Substitutions in a nanobody modelled against a calponin-homology domain

The starting design is a 116-residue nanobody that sits against helices and adjoining loops of the calponin-homology domain of Caenorhabditis elegans nuclear anchorage protein 1. All structures and outcomes here are computed predictions, and none comes from an experiment.

Target sequence: KAQKNTFTRWINFHLEEHSSSGRIEDLFEDIRDGVLLCHLIEVLTGEALAVHKGRVSKRVHHIANLTTALTVLRRRGLELINNNAADIADGNPRIVLGLIWQIILHFQ

Starting binder sequence: QLQLVESGGGLVQAGGSLRLSCTASGSTYSMGWFRQGPGKEREFVAVIRWSDGRTYYVDSVKGRFTISRDNAKNTLYLQMNSLKSEDTAVYYCAALSAESRNEMYWGKGTRVTVSS

In silico complex, binder last:
Amino acid sequence: KAQKNTFTRWINFHLEEHSSSGRIEDLFEDIRDGVLLCHLIEVLTGEALAVHKGRVSKRVHHIANLTTALTVLRRRGLELINNNAADIADGNPRIVLGLIWQIILHFQ
Amino acid sequence: QLQLVESGGGLVQAGGSLRLSCTASGSTYSMGWFRQGPGKEREFVAVIRWSDGRTYYVDSVKGRFTISRDNAKNTLYLQMNSLKSEDTAVYYCAALSAESRNEMYWGKGTRVTVSS
């Protein structure tokens, strides 16, 4: 069962403004496909991101979404040291939490 | 692997003040404080970006808590004023490592008890 925390509540607060987005229930699992992260960035920046929601190849689409998200964040000035899409797609807790931390610090 | 050592917790009366410290063993991009009250999930309190001192606080502590740093000592502080019973928690130092990857690390925590 996913436990609520400050990071999950912050993300879901913003995702409520997205017309077609779901919500985080389990942060480390639900961020892996990159869809919710892209939606969060769309809300925070006002940009439209190309999001892959296909059912044919899961990992390729996860990496594409995460790469799109990381590219926009870097362009917006986030200093993402050696972050890569694969670690997020694998649900690495330290890297996922670190990424959300940087997003909060940048956009609040 | 980044190591974080907190200190400064204790028992304090409501309305009182306490200062927490946390020393990091290596370079960080950002450091901050989280807390976990009895029967509650760990929640964010305050964060500071190490390079420029930019800060952010959860609303419930704004005006009462001040996060700060000493670059020479690689040490993070949390000055807690006007303490309330709701502030009773284990306070955890957290850091975003800058050594190899942006990985989040936690300290072991320091207990703050606010008595009425």

Numbering is sequential along each chain, with no antibody scheme applied. Binder residues S30, F34, V47, A94 and M104 gather around target W101, while binder L96 lies against target G98 and Q102. Binder R101 forms a salt bridge with target D87, binder N102 hydrogen-bonds to the backbone of target I81, and binder E103 and Y105 rest on target R94.

1. The first mutant is S30L/G32Y. Binder S30 lies against target W101 and hydrogen-bonds to it, while G32 only grazes that residue. The mutant ranks far lower than the start, and no reliable pose emerges. Two enlarged side chains may crowd the tryptophan, although their effects cannot be separated.

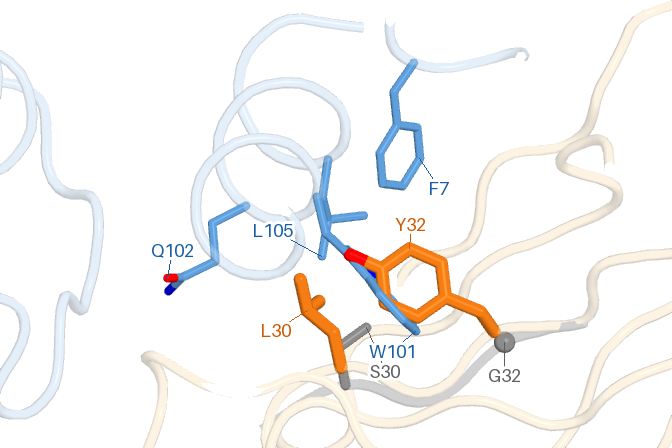
S30L/G32Y laid onto the earlier pose, with old side chains in gray, new ones in orange, and target F7, W101, Q102 and L105 in blue. Each close-up shows one of several predicted models, with close polar atoms joined by dashes; the text goes by what most predictions agree on, which may be fewer bonds.

2. S100Q changes a binder serine whose backbone hydrogen-bonds to target N82. The ranking stays about level, and the start remains the running best. The glutamine only brushes N82, and binder R101 loses its contact there. New contacts from binder E41 and R42 to target N5 and Q3 may compensate.

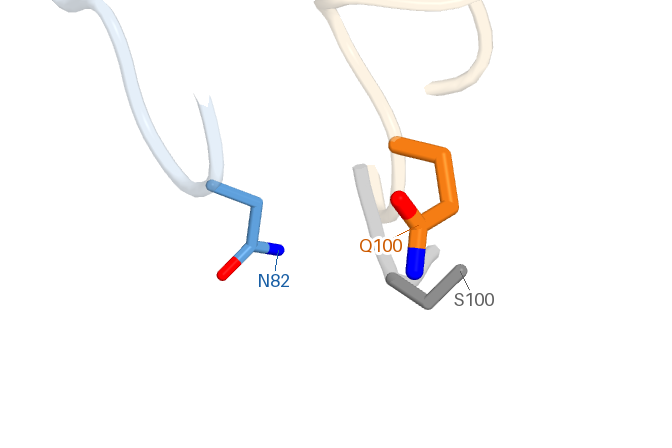
S100Q beside target N82.

3. V47L/A95D/M104W alters three neighbours of target W101, of which A95 makes only faint contact. Binder M104 also meets target F7 and L97, and its backbone hydrogen-bonds to target R94. The modelled interaction gets much weaker, with no dependable placement of the binder. Extra bulk or a charge in this nonpolar patch could be responsible.

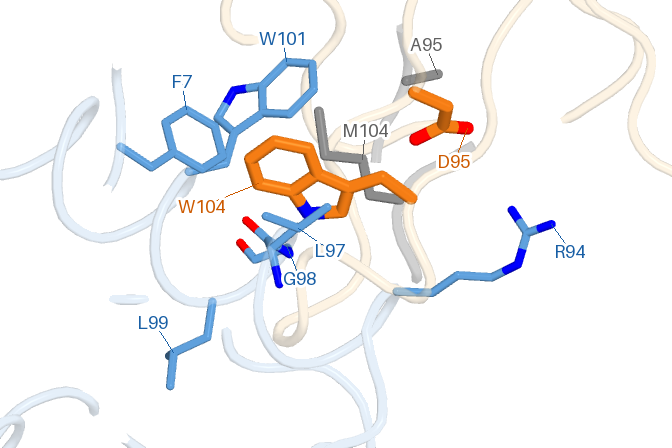
M104W and A95D laid onto the earlier pose, near target F7, R94, L97 and W101.

4. S30I/L96I/R101K replaces the serine on target W101, the leucine on target G98 and Q102, and the arginine that touches target N82 and I95 and pairs with D87. This mutant ranks higher and becomes the running best. Binder I30 lies against target W101 and L105, I96 adds a contact with W101, and K101 keeps the salt bridge while settling against D87. Fuller nonpolar cover of the tryptophan is a plausible reason, but no single substitution can be credited.

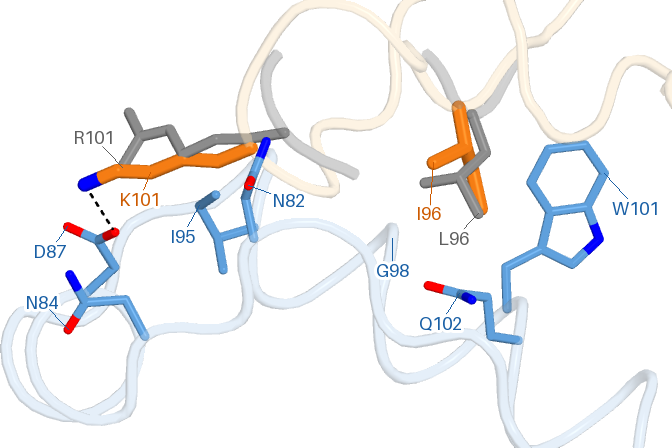
R101K and L96I with target N82, D87, I95, G98, W101 and Q102.

5. I96M/Y105A exchanges the isoleucine on target G98, W101 and Q102 and removes the ring resting on target R94. The result ranks far below the running best and has no trustworthy pose. The loss may reflect an uncovered R94, a poorer fit of the flexible methionine, or both.

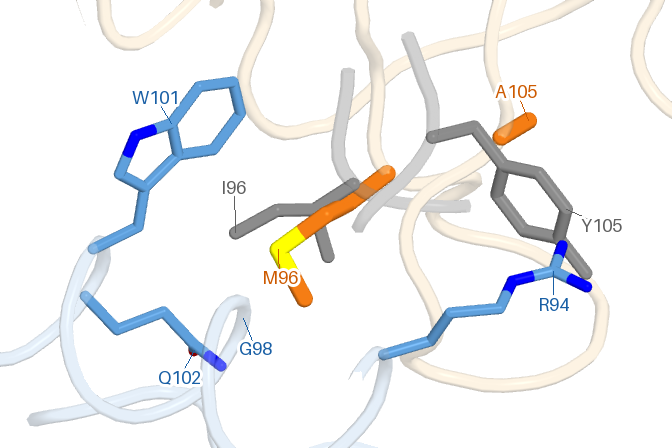
I96M/Y105A with target R94, G98, W101 and Q102.

6. Y29T/I96N/N102G changes the tyrosine on target E79, the same isoleucine, and an asparagine now only skimming the target loop around I81. The modelled interaction is essentially unchanged, and the mutant is not kept. Binder T29 touches target I81, N96 hydrogen-bonds to the backbone of target G98, and G102 makes little contact. The backbone of binder K101 also bonds to target N83, so new polar contacts may offset lost packing.

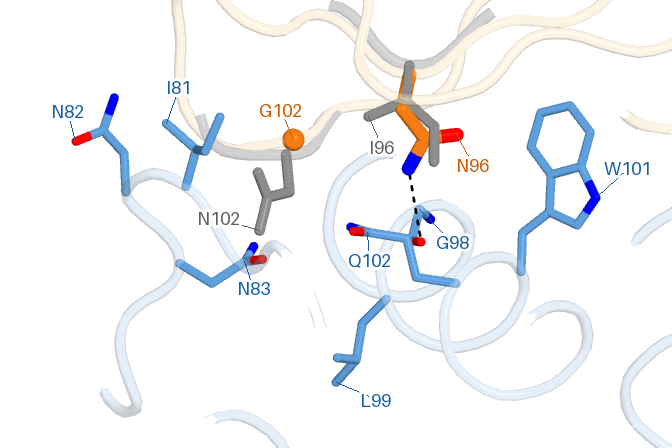
N102G and I96N with target I81, N82, N83, G98 and W101.

7. Y29H puts a smaller ring in place of the tyrosine lying on target E79. The modelled interaction gets stronger, and H29 is carried forward. The histidine stays against E79 and hydrogen-bonds both to its backbone and to target Q102, which also gains a bond from binder N102. A compact ring able to donate and accept hydrogen bonds probably suits this polar edge.

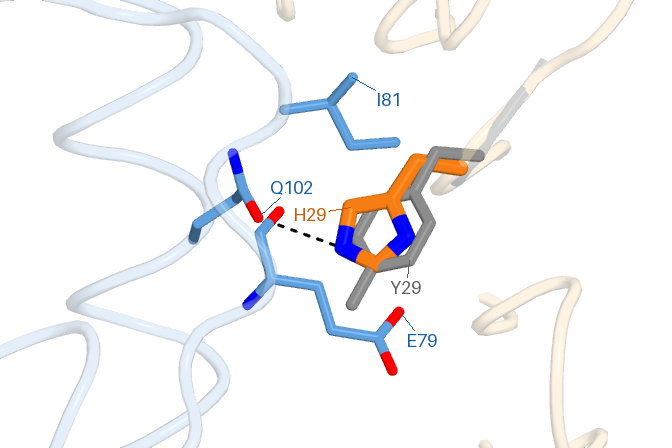
Y29H with target E79, I81 and Q102.

8. In W50V/N102A, the outgoing tryptophan has no consistent target contact, whereas the asparagine hydrogen-bonds to target I81, N83 and Q102. The pair ranks higher and joins the running best. V50 also makes no lasting contact, and A102 only grazes the target. Binder M104 gains target G98, but binder Y56 and S100 lose hydrogen bonds, so the contacts do not readily explain the improvement.

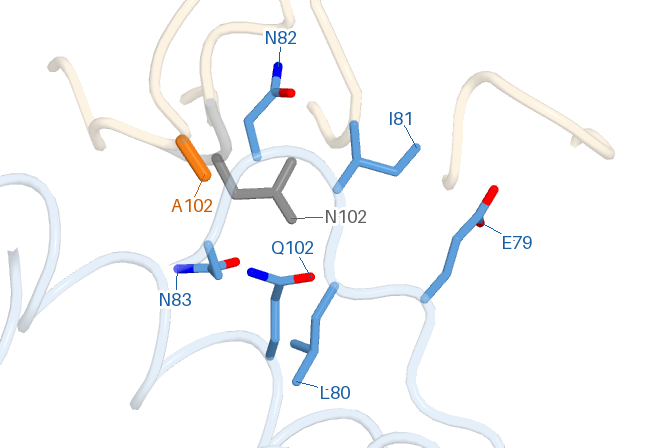
N102A with target E79, I81, N82, N83 and Q102.

9. H29I/K101P/A102G removes the histidine on target E79, I81 and Q102, the lysine on target D87 and I95, and the lightly engaged alanine. A large drop in rank follows. I29 and G102 scarcely reach the target, while P101 keeps I95 and makes a backbone hydrogen bond to target N83. Losing the salt bridge and the histidine's contacts is the likely cost.

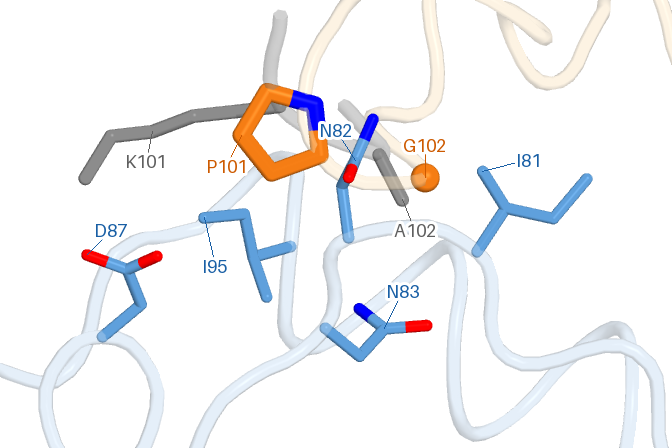
K101P and A102G with target I81, N82, N83, D87 and I95.

10. S100H replaces a serine that by now only brushes target N82. The mutant ranks about the same and is set aside. Histidine engages N82 no more closely, and binder M104 loses target F7. Together with S100Q, this suggests that the side chain here contributes little.

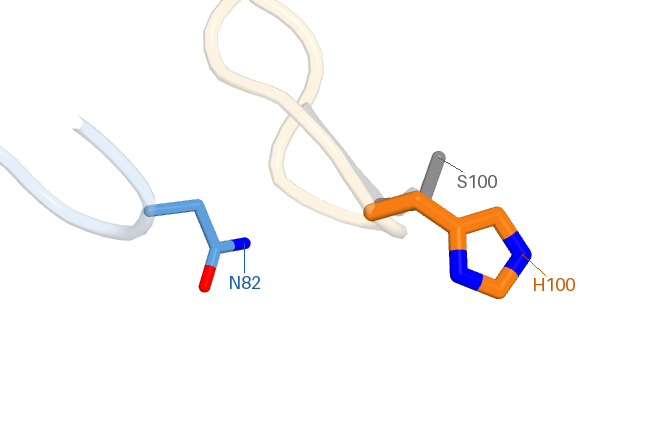
S100H beside target N82.

11. E103H substitutes the binder glutamate lying against target R94 and I95. The modelled interaction becomes far weaker. Histidine touches the same two residues, but amid gains elsewhere, binder H29, F44 and K101 lose packing on target I81, L105 and D87, respectively. A negative charge near R94 may matter, even though the glutamate forms no salt bridge in the model.

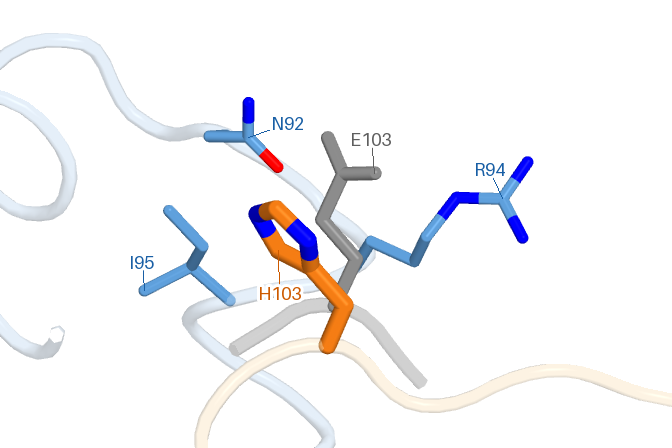
E103H with target N92, R94 and I95.

12. A102G removes the methyl group from a residue in glancing contact with the target around I81 and I95. The rank hardly moves, and the running best keeps alanine. Glycine is similarly detached; binder M104 loses target G98, while binder F34, R42 and S100 gain contacts. The methyl group appears dispensable.

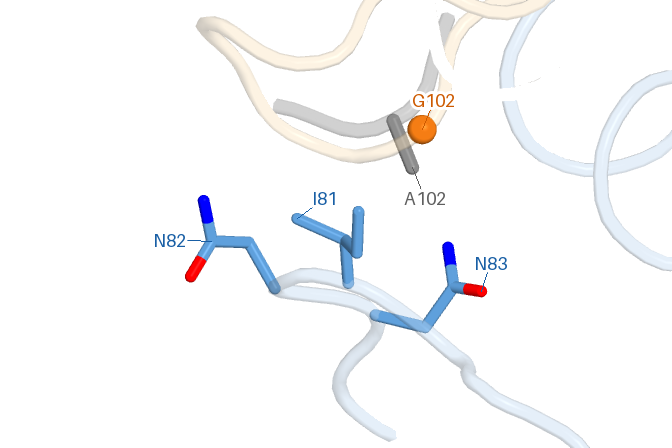
A102G with target I81, N82 and N83.

13. A102Y/E103L enlarges that loosely placed alanine and makes the glutamate on target R94 and I95 nonpolar. This mutant ranks much lower. Y102 hydrogen-bonds to target E79 and, through its backbone, N83, and L103 retains the glutamate's neighbours. However, the pose shifts and binder E41 loses its salt bridge to target R9. Lost charge at position 103 would agree with E103H, though the tyrosine's bulk may also displace the binder.

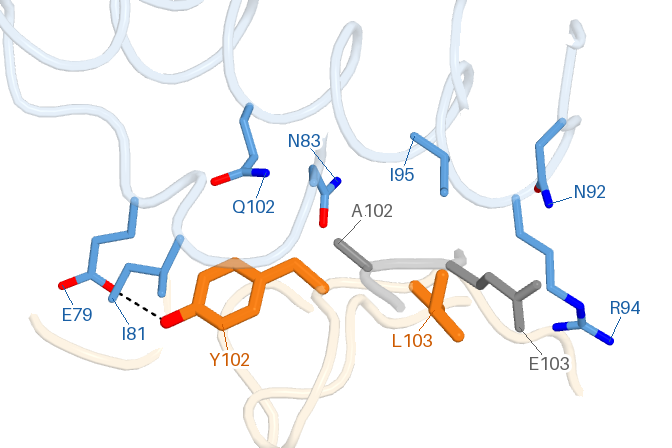
A102Y/E103L with target E79, N83, R94 and I95.

14. S51D changes a binder serine that hydrogen-bonds to target E79. The modelled interaction weakens. The aspartate places its negative charge close to that of E79, and binder H29, I30 and K101 each lose some packing. Trading a hydrogen bond for repulsion is the probable cause.

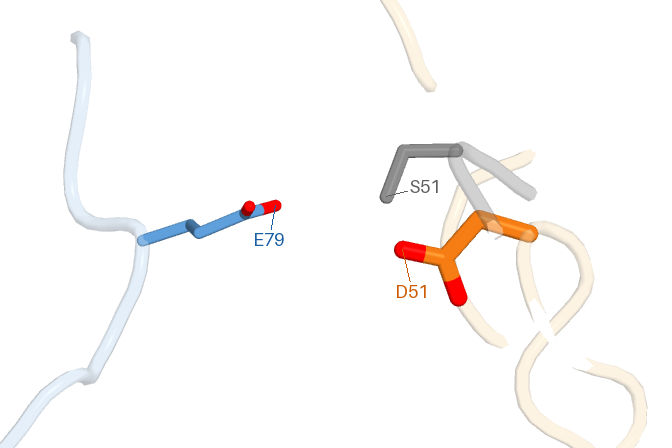
S51D beside target E79.

15. I96L/K101L puts leucine in place of both the isoleucine on target G98, W101 and Q102 and the lysine paired with target D87. The mutant falls far down the ranking and cannot be placed with confidence. Since the starting design holds a pose with L96, suspicion falls mainly on the lost positive charge, although this pair does not isolate it.

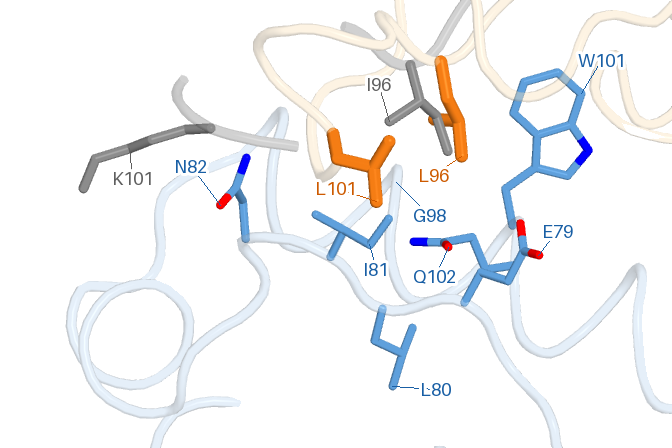
I96L/K101L with target I81, N82, G98, W101 and Q102.

16. H29Y/I96L/A102N restores three starting residues, replacing the histidine bonded to target Q102, the isoleucine beside target W101 and the barely engaged alanine. The modelled interaction is much weaker. Y29 still bonds to Q102 but leaves target E79, L96 keeps the same neighbours, and N102 bonds to target I81, N83 and Q102. Binder F44 and V47 lose target L105, and M104 loses target G98, so lost packing may outweigh the added hydrogen bonds.

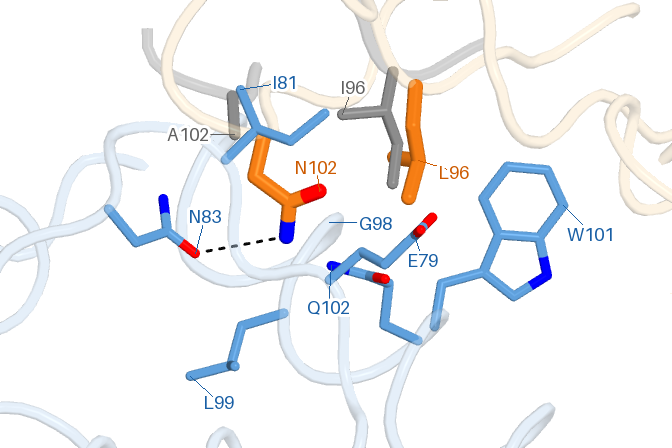
A102N and I96L with target I81, N83, G98, W101 and Q102.

17. H29I/I96N/K101A changes the binder residues lying on target E79, W101 and D87, respectively. It ranks far lower than the running best. N96 hydrogen-bonds to target W101 and the backbone of G98, but I29 and A101 make only faint contact, and the salt bridges to target D87 and R9 disappear. As N96 is tolerated in mutant 6, the other two substitutions seem likelier causes.

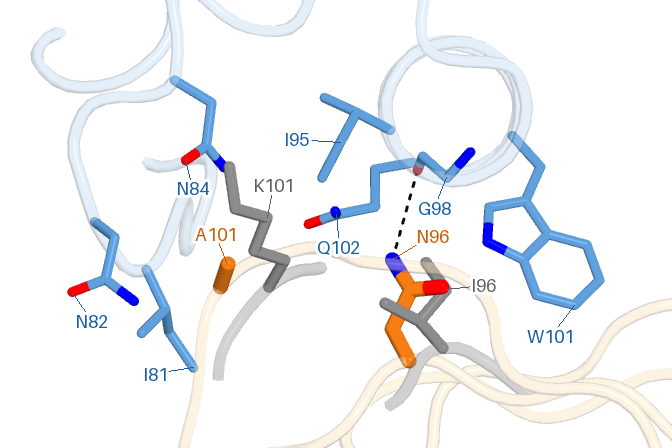
I96N and K101A with target I81, N82, I95, G98 and W101.

18. H29Q/V47L/K101H replaces the histidine on target E79, I81 and Q102, the valine on target W101 and L105, and the lysine on target D87 and I95. The modelled interaction weakens greatly. L47 keeps the valine's partners, but Q29 and H101 hardly meet the target, the pose moves, and binder A94 comes off W101. A mostly uncharged histidine is probably a poor partner for D87, though all three substitutions may contribute.

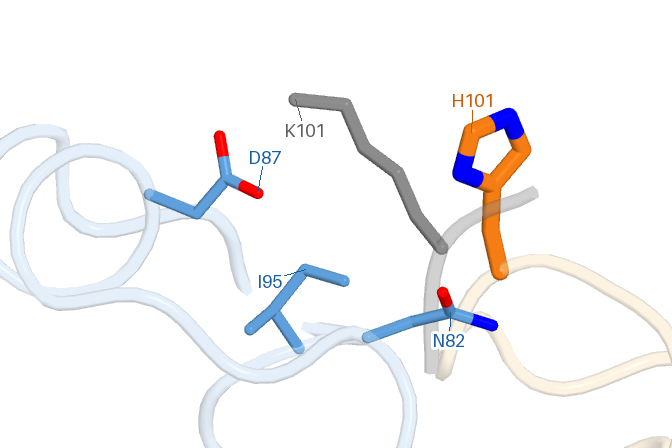
K101H with target N82, D87 and I95.

The best design overall is mutant 8, which carries Y29H/S30I/W50V/L96I/R101K/N102A. It ranks far higher than the start, and its interface is predicted with confidence.

Final binder sequence: QLQLVESGGGLVQAGGSLRLSCTASGSTHIMGWFRQGPGKEREFVAVIRVSDGRTYYVDSVKGRFTISRDNAKNTLYLQMNSLKSEDTAVYYCAAISAESKAEMYWGKGTRVTVSS

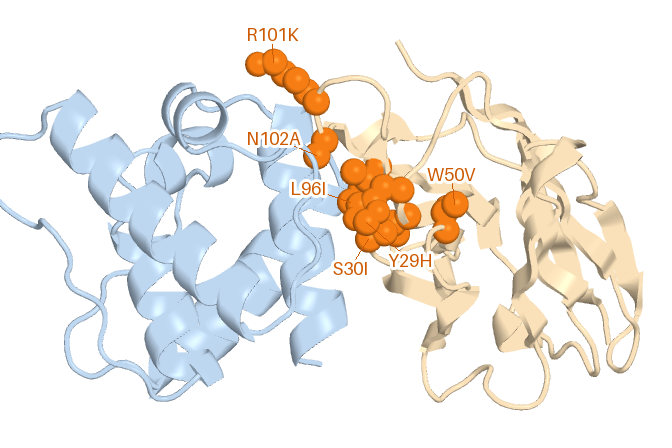
The whole final complex, with the target in pale blue, the binder in pale orange, and side chains that differ from the start as orange spheres.

The predictions favor a closely fitted nonpolar surface around target W101, supplied by binder I30, F34, V47, A94, I96 and M104. Around it they favor complementary polar groups: a positive side chain at binder position 101 for target D87, histidine at 29 for target E79 and Q102, serine at 51 for E79, and glutamate at 103 beside target R94, where binder Y105 also rests. Binder E41 and R49 add salt bridges to target R9 and E79. Single substitutions support the choices at 29, 51 and 103, while the rest are inferred from contacts and combined changes.

Binder position 100 tolerates different polar residues, and 102 does about equally well with alanine or glycine. The predictions disfavor an acid next to target E79, loss of charge at binder 101 or 103, and combinations that crowd large aromatic rings around target W101. Extra hydrogen bonds to the target loop do not by themselves ensure stronger predicted binding.